The target is the addiction module toxin RelE from Patescibacteria bacterium.

Target sequence: MMTLFDEIHEFQKDYKRLNKKYRSLPEDFERLKQALLVSPIPSDKHTTVLTEQGPYQIIKVRMACRALKQSSLRVIYAYEEQKATFTFIELYFKGGKLSQDDERIRSFLKEKLTQE

Starting binder sequence: SEEEIIRRIRREALAYARILREYVRRGLEHSPEFRRYFKPLVSLLRQLAMRGALKEAVEVHDEINN

The two are predicted to dock like this:
Amino acid sequence: MMTLFDEIHEFQKDYKRLNKKYRSLPEDFERLKQALLVSPIPSDKHTTVLTEQGPYQIIKVRMACRALKQSSLRVIYAYEEQKATFTFIELYFKGGKLSQDDERIRSFLKEKLTQE
Amino acid sequence: SEEEIIRRIRREALAYARILREYVRRGLEHSPEFRRYFKPLVSLLRQLAMRGALKEAVEVHDEINN
Repeated sequence: MMTLFDEIHEFQKDYKRLNKKYRSLPEDFERLKQALLVSPIPSDKHTTVLTEQGPYQIIKVRMACRALKQSSLRVIYAYEEQKATFTFIELYFKGGKLSQDDERIRSFLKEKLTQE
Repeated sequence: SEEEIIRRIRREALAYARILREYVRRGLEHSPEFRRYFKPLVSLLRQLAMRGALKEAVEVHDEINN
């Protein structure tokens, strides 16, 4: 099944927790999804391709937080080019942690690459 | 009008999505024919996104699985 924008359950928990603090989050995330559909791997200096395995590229981008008027949120997602689909893996506030959860990324890739 | 342009793009994109849906139903989503119709669909989804019509883009893409 091809879902244009999918989310792992850990991302959904991140989103729910941060939405309690930042009421602009639904609008901010919609804007991010629009931008990603136009340019799935943005070419700006704040976008990082963390790893590539099989058909998946794992990317970190900044997301604006309109409640704070700055790009203080970080989003990790997997892009599958052949299907043009996005799976959101992690959402975090930069001030709340130093870097992404690498174990989450490894678990996602292990699961997806063993489903063939 | 902007709304009319979005409706026209959506209509064309749905035509591709319905073709792609038949390929998926037949287990042919890895075929060259599927990819040939998929590329125009992705281009139209991008056009919808550029015009702020994300909801429409998602609806069109979902049609492939319907």

Every structure described here is a computed model, and every binding outcome is a prediction drawn from those models rather than a measurement.

## Variant 1: positions 46 and 58

The binder changes from R to F at position 46 and from V to I at position 58, and predicted affinity decreases sharply. In the starting design, which serves as the first baseline, R46 of helix 2 grazes target L37 and V38, while V58 of helix 3 rests against target F5. The variant yields no reliable complex, and the two substitutions cannot be judged separately.

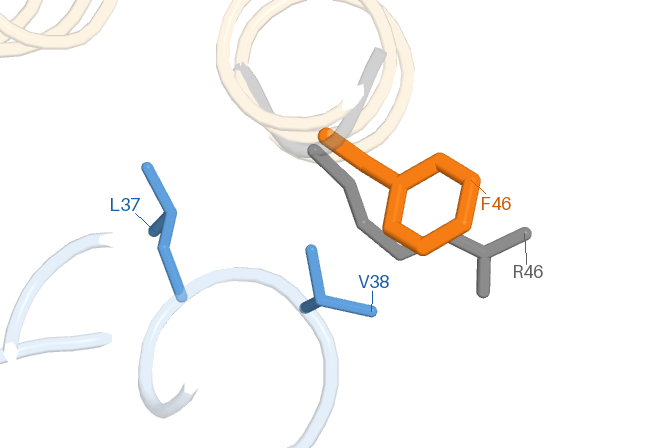
R to F at position 46 near target L37 and V38, with the old side chain in gray, the new in orange and target residues in blue. These views use one predicted model apiece and draw its polar contacts as dashes; the description keeps to bonds found in a majority of the models.

## Variant 2: position 58

Substituting V to Y at position 58 alone is strongly disfavored by the calculation. Valine offers a compact nonpolar surface to target F5, whereas with tyrosine the binder cannot be placed with confidence. The long, rigid ring is probably too large for this site.

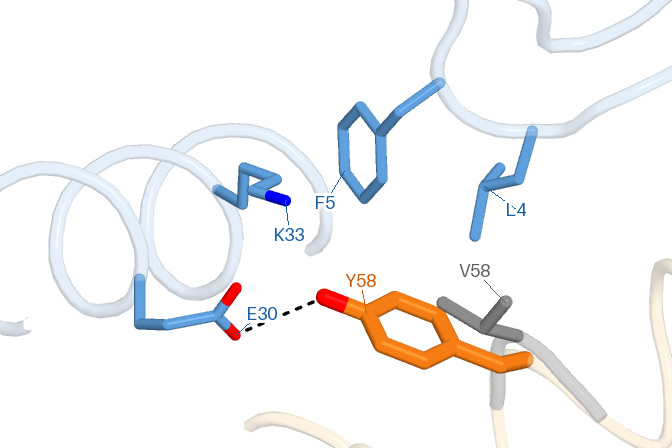
V to Y at position 58, with target L4, F5, E30 and K33.

## Variant 3: positions 45 and 50

With L to M at position 45 and M to L at position 50, computed binding stays about level. Binder L45 only brushes target L37; methionine reaches target L4, which binder V58 now also touches. Leucine at 50 meets target V38 as methionine did. These similarly sized hydrophobic residues appear interchangeable as a pair, and the baseline stands.

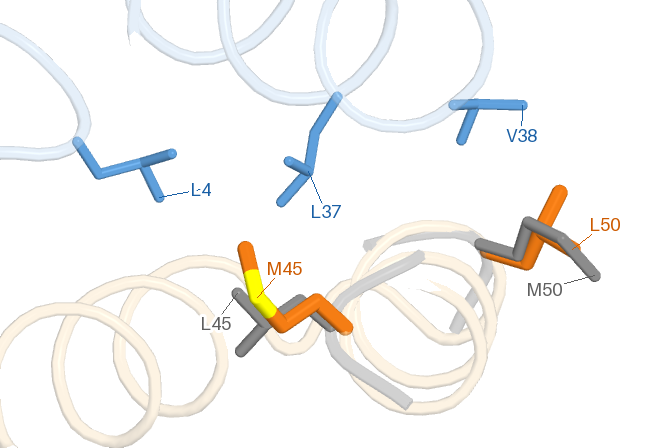
L to M at position 45 and M to L at position 50, with target L4, L37 and V38.

## Variant 4: positions 10 and 50

The substitutions are R to Y at position 10 and M to I at position 50, and the predicted effect is positive. Position 10, in helix 1, has no persistent target contact with either residue. Isoleucine at 50 keeps the contact with target V38, and its stiffer, branched side chain may fit there better than flexible methionine. Neither substitution can be credited alone, and both enter the baseline.

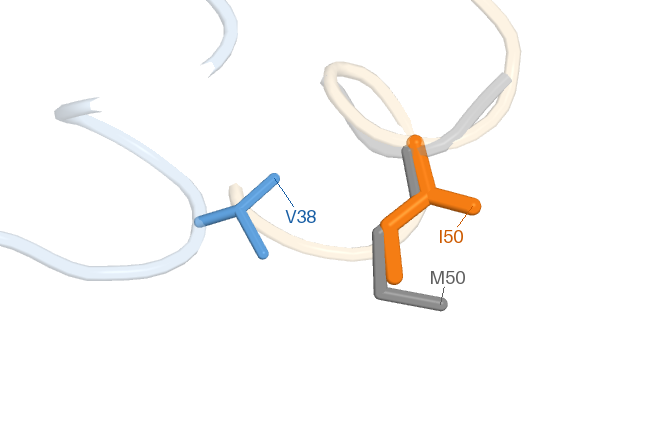
M to I at position 50, with target V38.

## Variant 5: position 22

E to R at position 22 leaves predicted affinity essentially unchanged. This helix 1 position lies away from the target before and after, which likely explains why reversing its charge matters so little. Binder H61 picks up a contact with target T3, but the substitution is not retained.

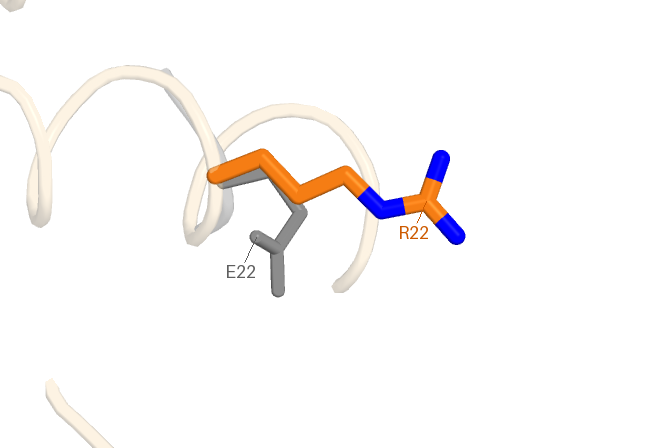
E to R at position 22, with no target residue near enough to draw.

## Variant 6: positions 58 and 62

For V to I at position 58 with D to Q at position 62, the predicted effect is neutral. Isoleucine preserves the binder's contact with target F5, while glutamine gives up the marginal contact of D62 with target L4. The baseline is kept. Since isoleucine is tolerated here, phenylalanine at 46 becomes the likelier cause of the loss in variant 1.

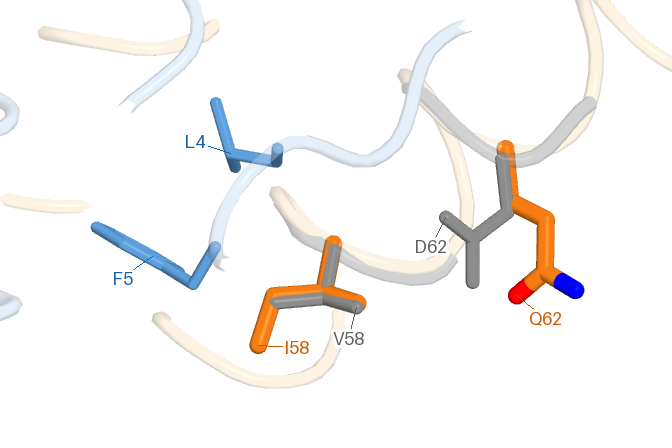
V to I at position 58 and D to Q at position 62, with target L4 and F5.

## Variant 7: position 65

Computed binding goes up with N to R at position 65. Near the end of helix 3, asparagine touches target M1 and M2 and hydrogen-bonds to the M2 backbone. Arginine keeps the bond and the M2 contact but not the M1 contact, so the contacts alone do not explain the gain. Its long chain and multiple hydrogen-bond donors may suit this exposed backbone. R65 joins the baseline.

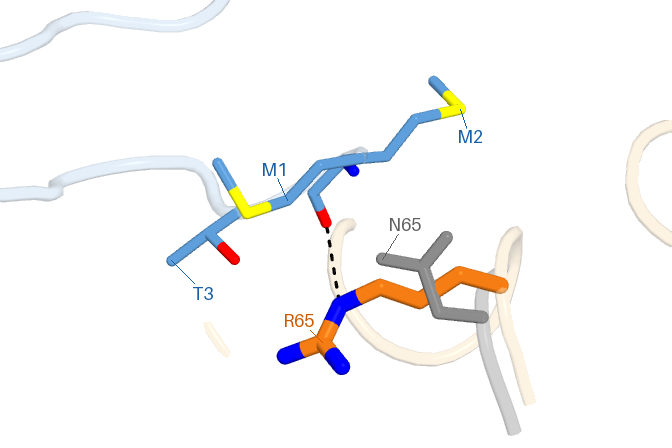
N to R at position 65, with target M1, M2 and T3.

## Variant 8: positions 58 and 65

V to E at position 58, combined with R to N at position 65, is disfavored by the calculation. Glutamate touches target L4 as well as F5, putting a charge beside nonpolar side chains. Asparagine holds the same contacts with target M2 as arginine, but undoes the preceding improvement. That reversal could account for the decline by itself, so the cost of glutamate is uncertain.

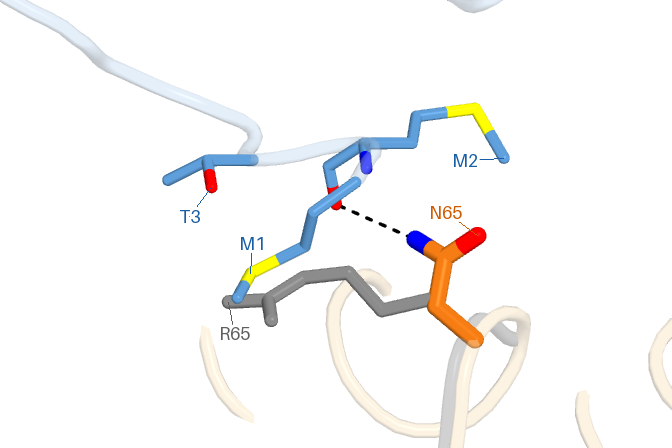
R to N at position 65, with target M1, M2 and T3.

## Variant 9: position 57

After A to K at position 57, predicted affinity decreases steeply. The binder's alanine, in helix 3, lies just within reach of target L4 and L37, and the lysine variant gives no dependable model of the complex. A long, charged side chain probably finds neither room nor a polar partner between these leucines.

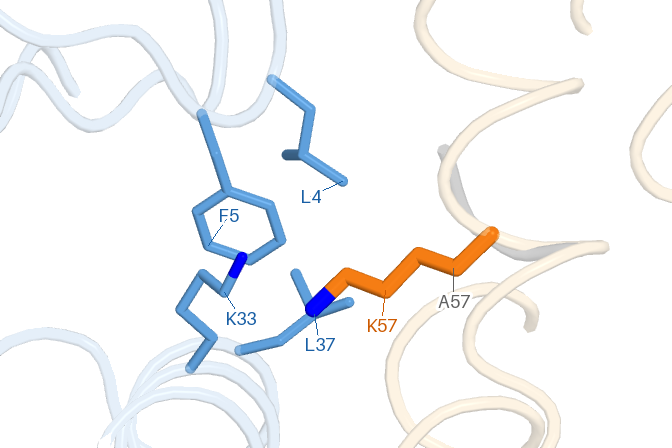
A to K at position 57, overlaid on the earlier pose, with target L4, F5, K33 and L37.

## Variant 10: positions 61 and 62

H to N at position 61 and D to F at position 62 together have a large negative predicted effect. In the baseline, binder H61 lies against target M2 and L4 and hydrogen-bonds to the backbone of target K83, while D62 skims M2 and L4. The variant has no well-defined placement. Losing the ring at 61 may remove useful packing, though the added bulk at 62 could also be responsible.

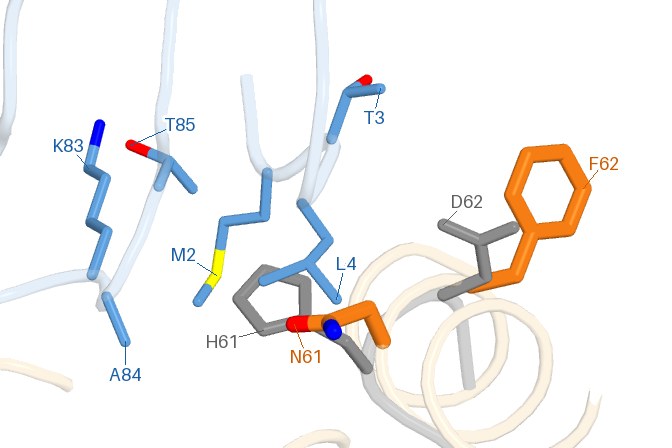
H to N at position 61 and D to F at position 62, overlaid on the earlier pose, with target M2, T3, L4, K83, A84 and T85.

## Variant 11: positions 57 and 65

Computed binding goes far down when A to I at position 57 accompanies R to Q at position 65. No reliable complex emerges. Isoleucine adds bulk beside target L4 and L37, and glutamine replaces the arginine bonded to the target M2 backbone. Either may contribute, but alongside variant 9 the result suggests that position 57 has little room even for a hydrophobic residue.

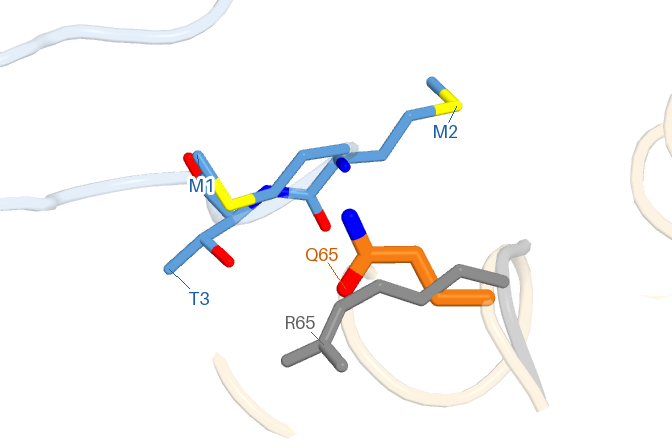
R to Q at position 65, overlaid on the earlier pose, with target M1, M2 and T3.

## Variant 12: positions 49 and 50

The calculation heavily disfavors A to M at position 49 with I to F at position 50. Binder A49 and I50 normally meet target L37 and V38, respectively. The variant docks differently, with methionine against target M2, T3, L4 and T85 and phenylalanine making no lasting contact. The enlarged pair apparently cannot fit the original site, and the new contacts do not compensate.

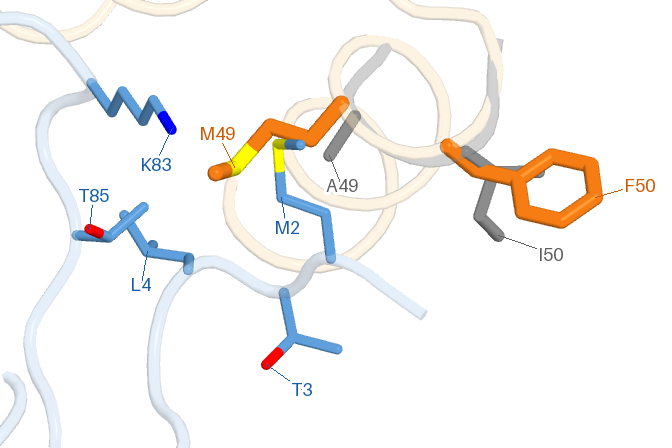
A to M at position 49 and I to F at position 50, with the old binder overlaid on the new pose near target M2, T3, L4, K83 and T85.

## Variant 13: positions 46 and 49

With R to K at position 46 and A to V at position 49, the predicted effect is strongly negative. In the current baseline, binder R46 touches target V38 and hydrogen-bonds to its backbone, while A49 abuts target L37. The variant cannot be docked convincingly. Lysine keeps the charge but may miss that bond, and valine may crowd L37; either could explain the result.

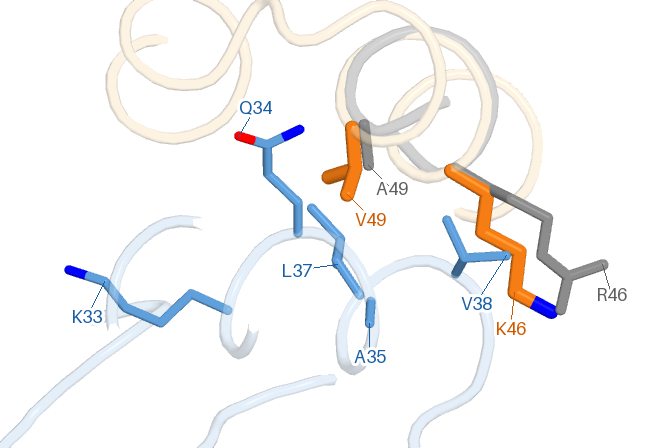
A to V at position 49 and R to K at position 46, overlaid on the earlier pose, with target K33, Q34, A35, L37 and V38.

## Variant 14: positions 45 and 64

L to F at position 45 and I to L at position 64 bring a large decrease in predicted affinity. Binder L45 contacts target L37 in the baseline, and I64 contacts target M2, but the variant's placement is unresolved. Because methionine was tolerated at 45, the rigid ring is a plausible obstacle, although the altered branching at 64 is not ruled out.

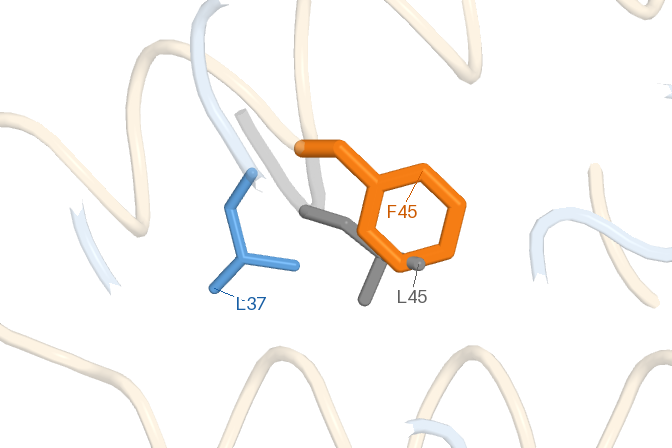
L to F at position 45, with target L37.

## Variant 15: positions 30 and 49

This variant carries H to S at position 30 and A to Y at position 49, and computed binding goes down drastically. Binder H30 occupies a loop with no regular target contact, whereas A49 sits directly against target L37. No trustworthy complex is obtained. Crowding by tyrosine is the more natural inference, consistent with the other variants that enlarge position 49.

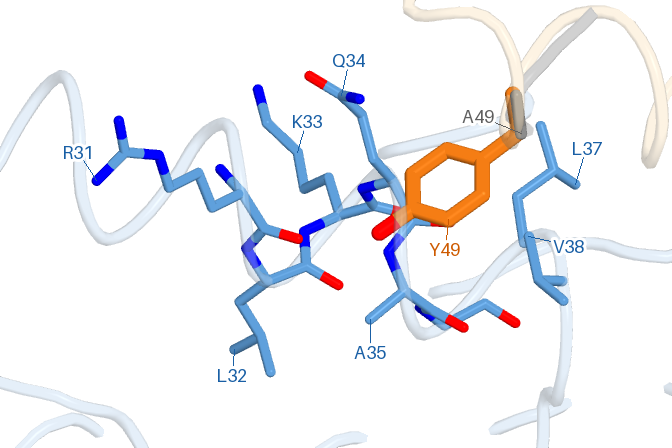
A to Y at position 49, overlaid on the earlier pose, with target residues R31 through V38.

## Variant 16: positions 54 and 62

Predicted affinity decreases greatly for L to K at position 54 with D to E at position 62. Binder L54, in helix 3, nestles among target F5, K33 and Q34, while D62 is peripheral to target M2 and L4. The variant finds no dependable binding arrangement. Lysine is the likelier cause, since it replaces a hydrophobic contact with a positive charge near target K33.

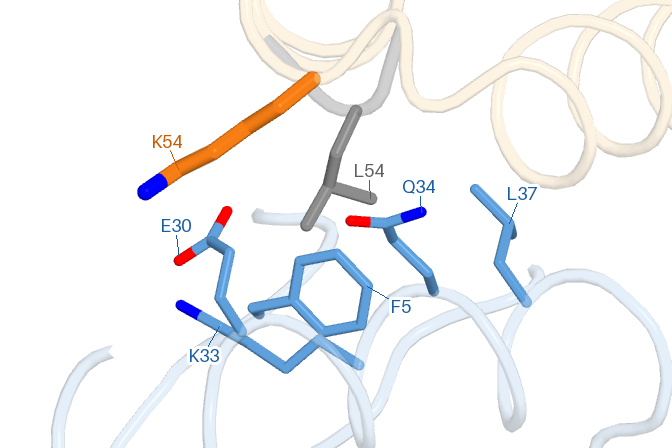
L to K at position 54, overlaid on the earlier pose, with target F5, E30, K33, Q34 and L37.

## Variant 17: positions 65 and 66

The predicted effect of R to N at position 65 and N to A at position 66 is negative. Asparagine at 65 retains the hydrogen bond to the target M2 backbone and adds contact with target M1, while position 66 stays clear of the target. The result agrees with variants 7 and 8 in favoring arginine over asparagine, even though arginine touches less of the target.

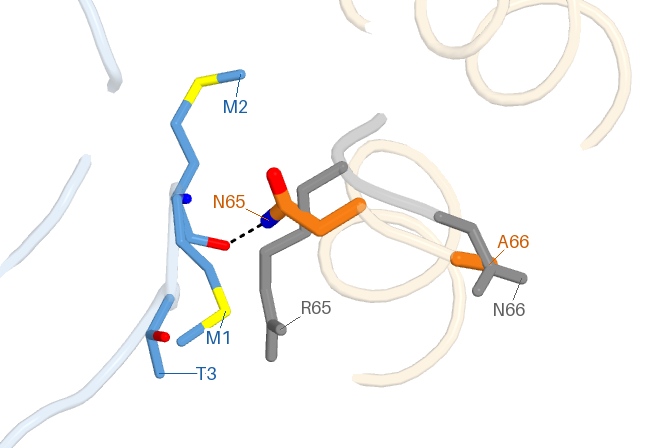
R to N at position 65 and N to A at position 66, with target M1, M2 and T3.

## Variant 18: positions 11 and 61

R to E at position 11 with H to W at position 61 is favored by the calculation. Position 11 remains away from the target. Binder H61 touched target M2 and L4 and bonded to the K83 backbone; tryptophan spreads across target M1, T3, L4 and T85 and bonds to the M2 backbone.

Other binder residues adjust: I64 and the R65 hydrogen bond move from target M2 to M1, V42 gains contact with target A84, and F38 loses target Q82. The broad indole ring plausibly drives the gain, although it is not tested alone. Both substitutions enter the baseline.

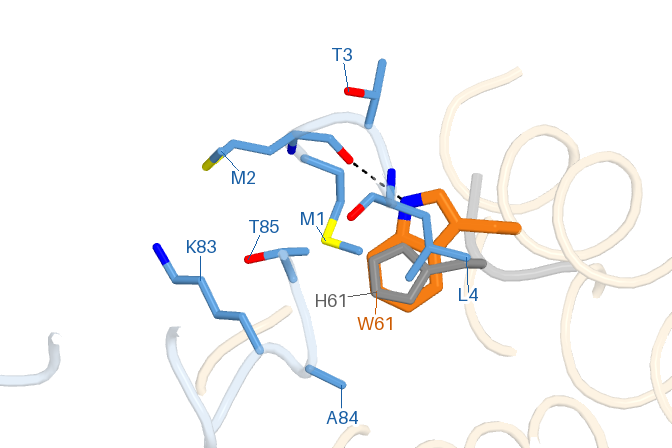
H to W at position 61, with target M1, M2, T3, L4, K83, A84 and T85.

## Variant 19: position 30

H to K at position 30 makes computed binding go down. Neither loop residue engages the target, yet binder R65 loses its hydrogen bond to the target M1 backbone and its contact with T3. The effect appears indirect, and the contacts do not reveal how it arises. Histidine is retained.

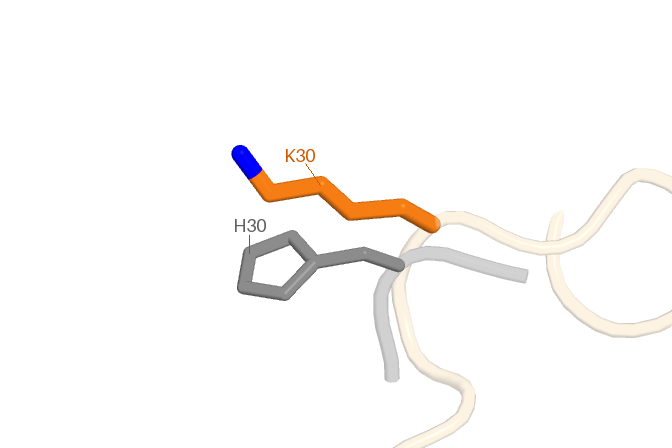
H to K at position 30, with no target residue near enough to draw.

## The resulting design and the target's preferences

Variant 18 is the best design overall, with a confidently modeled interface and predicted binding far above that of the start. It carries Y10, E11, I50, W61 and R65.

Final binder sequence: SEEEIIRRIYEEALAYARILREYVRRGLEHSPEFRRYFKPLVSLLRQLAIRGALKEAVEVWDEIRN

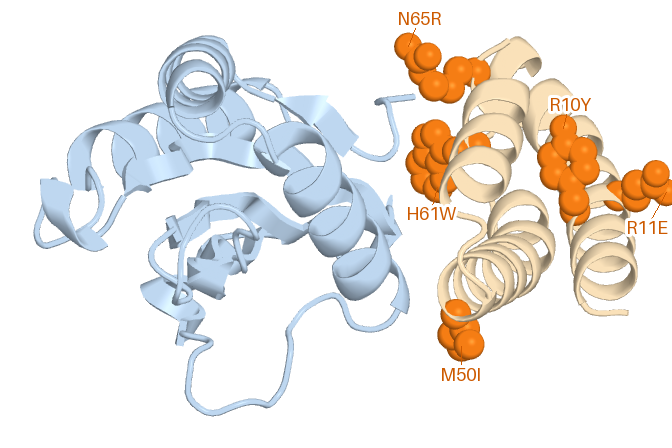
The final complex, with the target in pale blue, the binder in pale orange and side chains that differ from the start as orange spheres.

The predictions favor a binder that grips the target's N-terminal segment with large side chains from helix 3. Tryptophan at 61 supplies a broad aromatic face and a hydrogen bond to the target M2 backbone. Arginine at 65 bonds to the backbone of target M1, which binder V24 and I64 also contact.

Beside target F5, L37 and V38, the models favor close-fitting aliphatic residues: leucine at 54, valine or isoleucine at 58, isoleucine at 50, and alanine at 49 and 57. The backbone of binder A49 also hydrogen-bonds to target Q34. Binder F38 and V42 cover the target's K83 and A84 region, though neither was varied.

The calculations argue most directly against tyrosine at 58, lysine at 57 or 30, and asparagine in place of R65. Paired substitutions also caution against enlarging 49, replacing R46, adding aromatic bulk at 45 or 50, charging 54 and shrinking 61. Extra contacts alone do not ensure higher predicted affinity; the favored side chains appear to fill the available space while preserving the binder's placement on the target.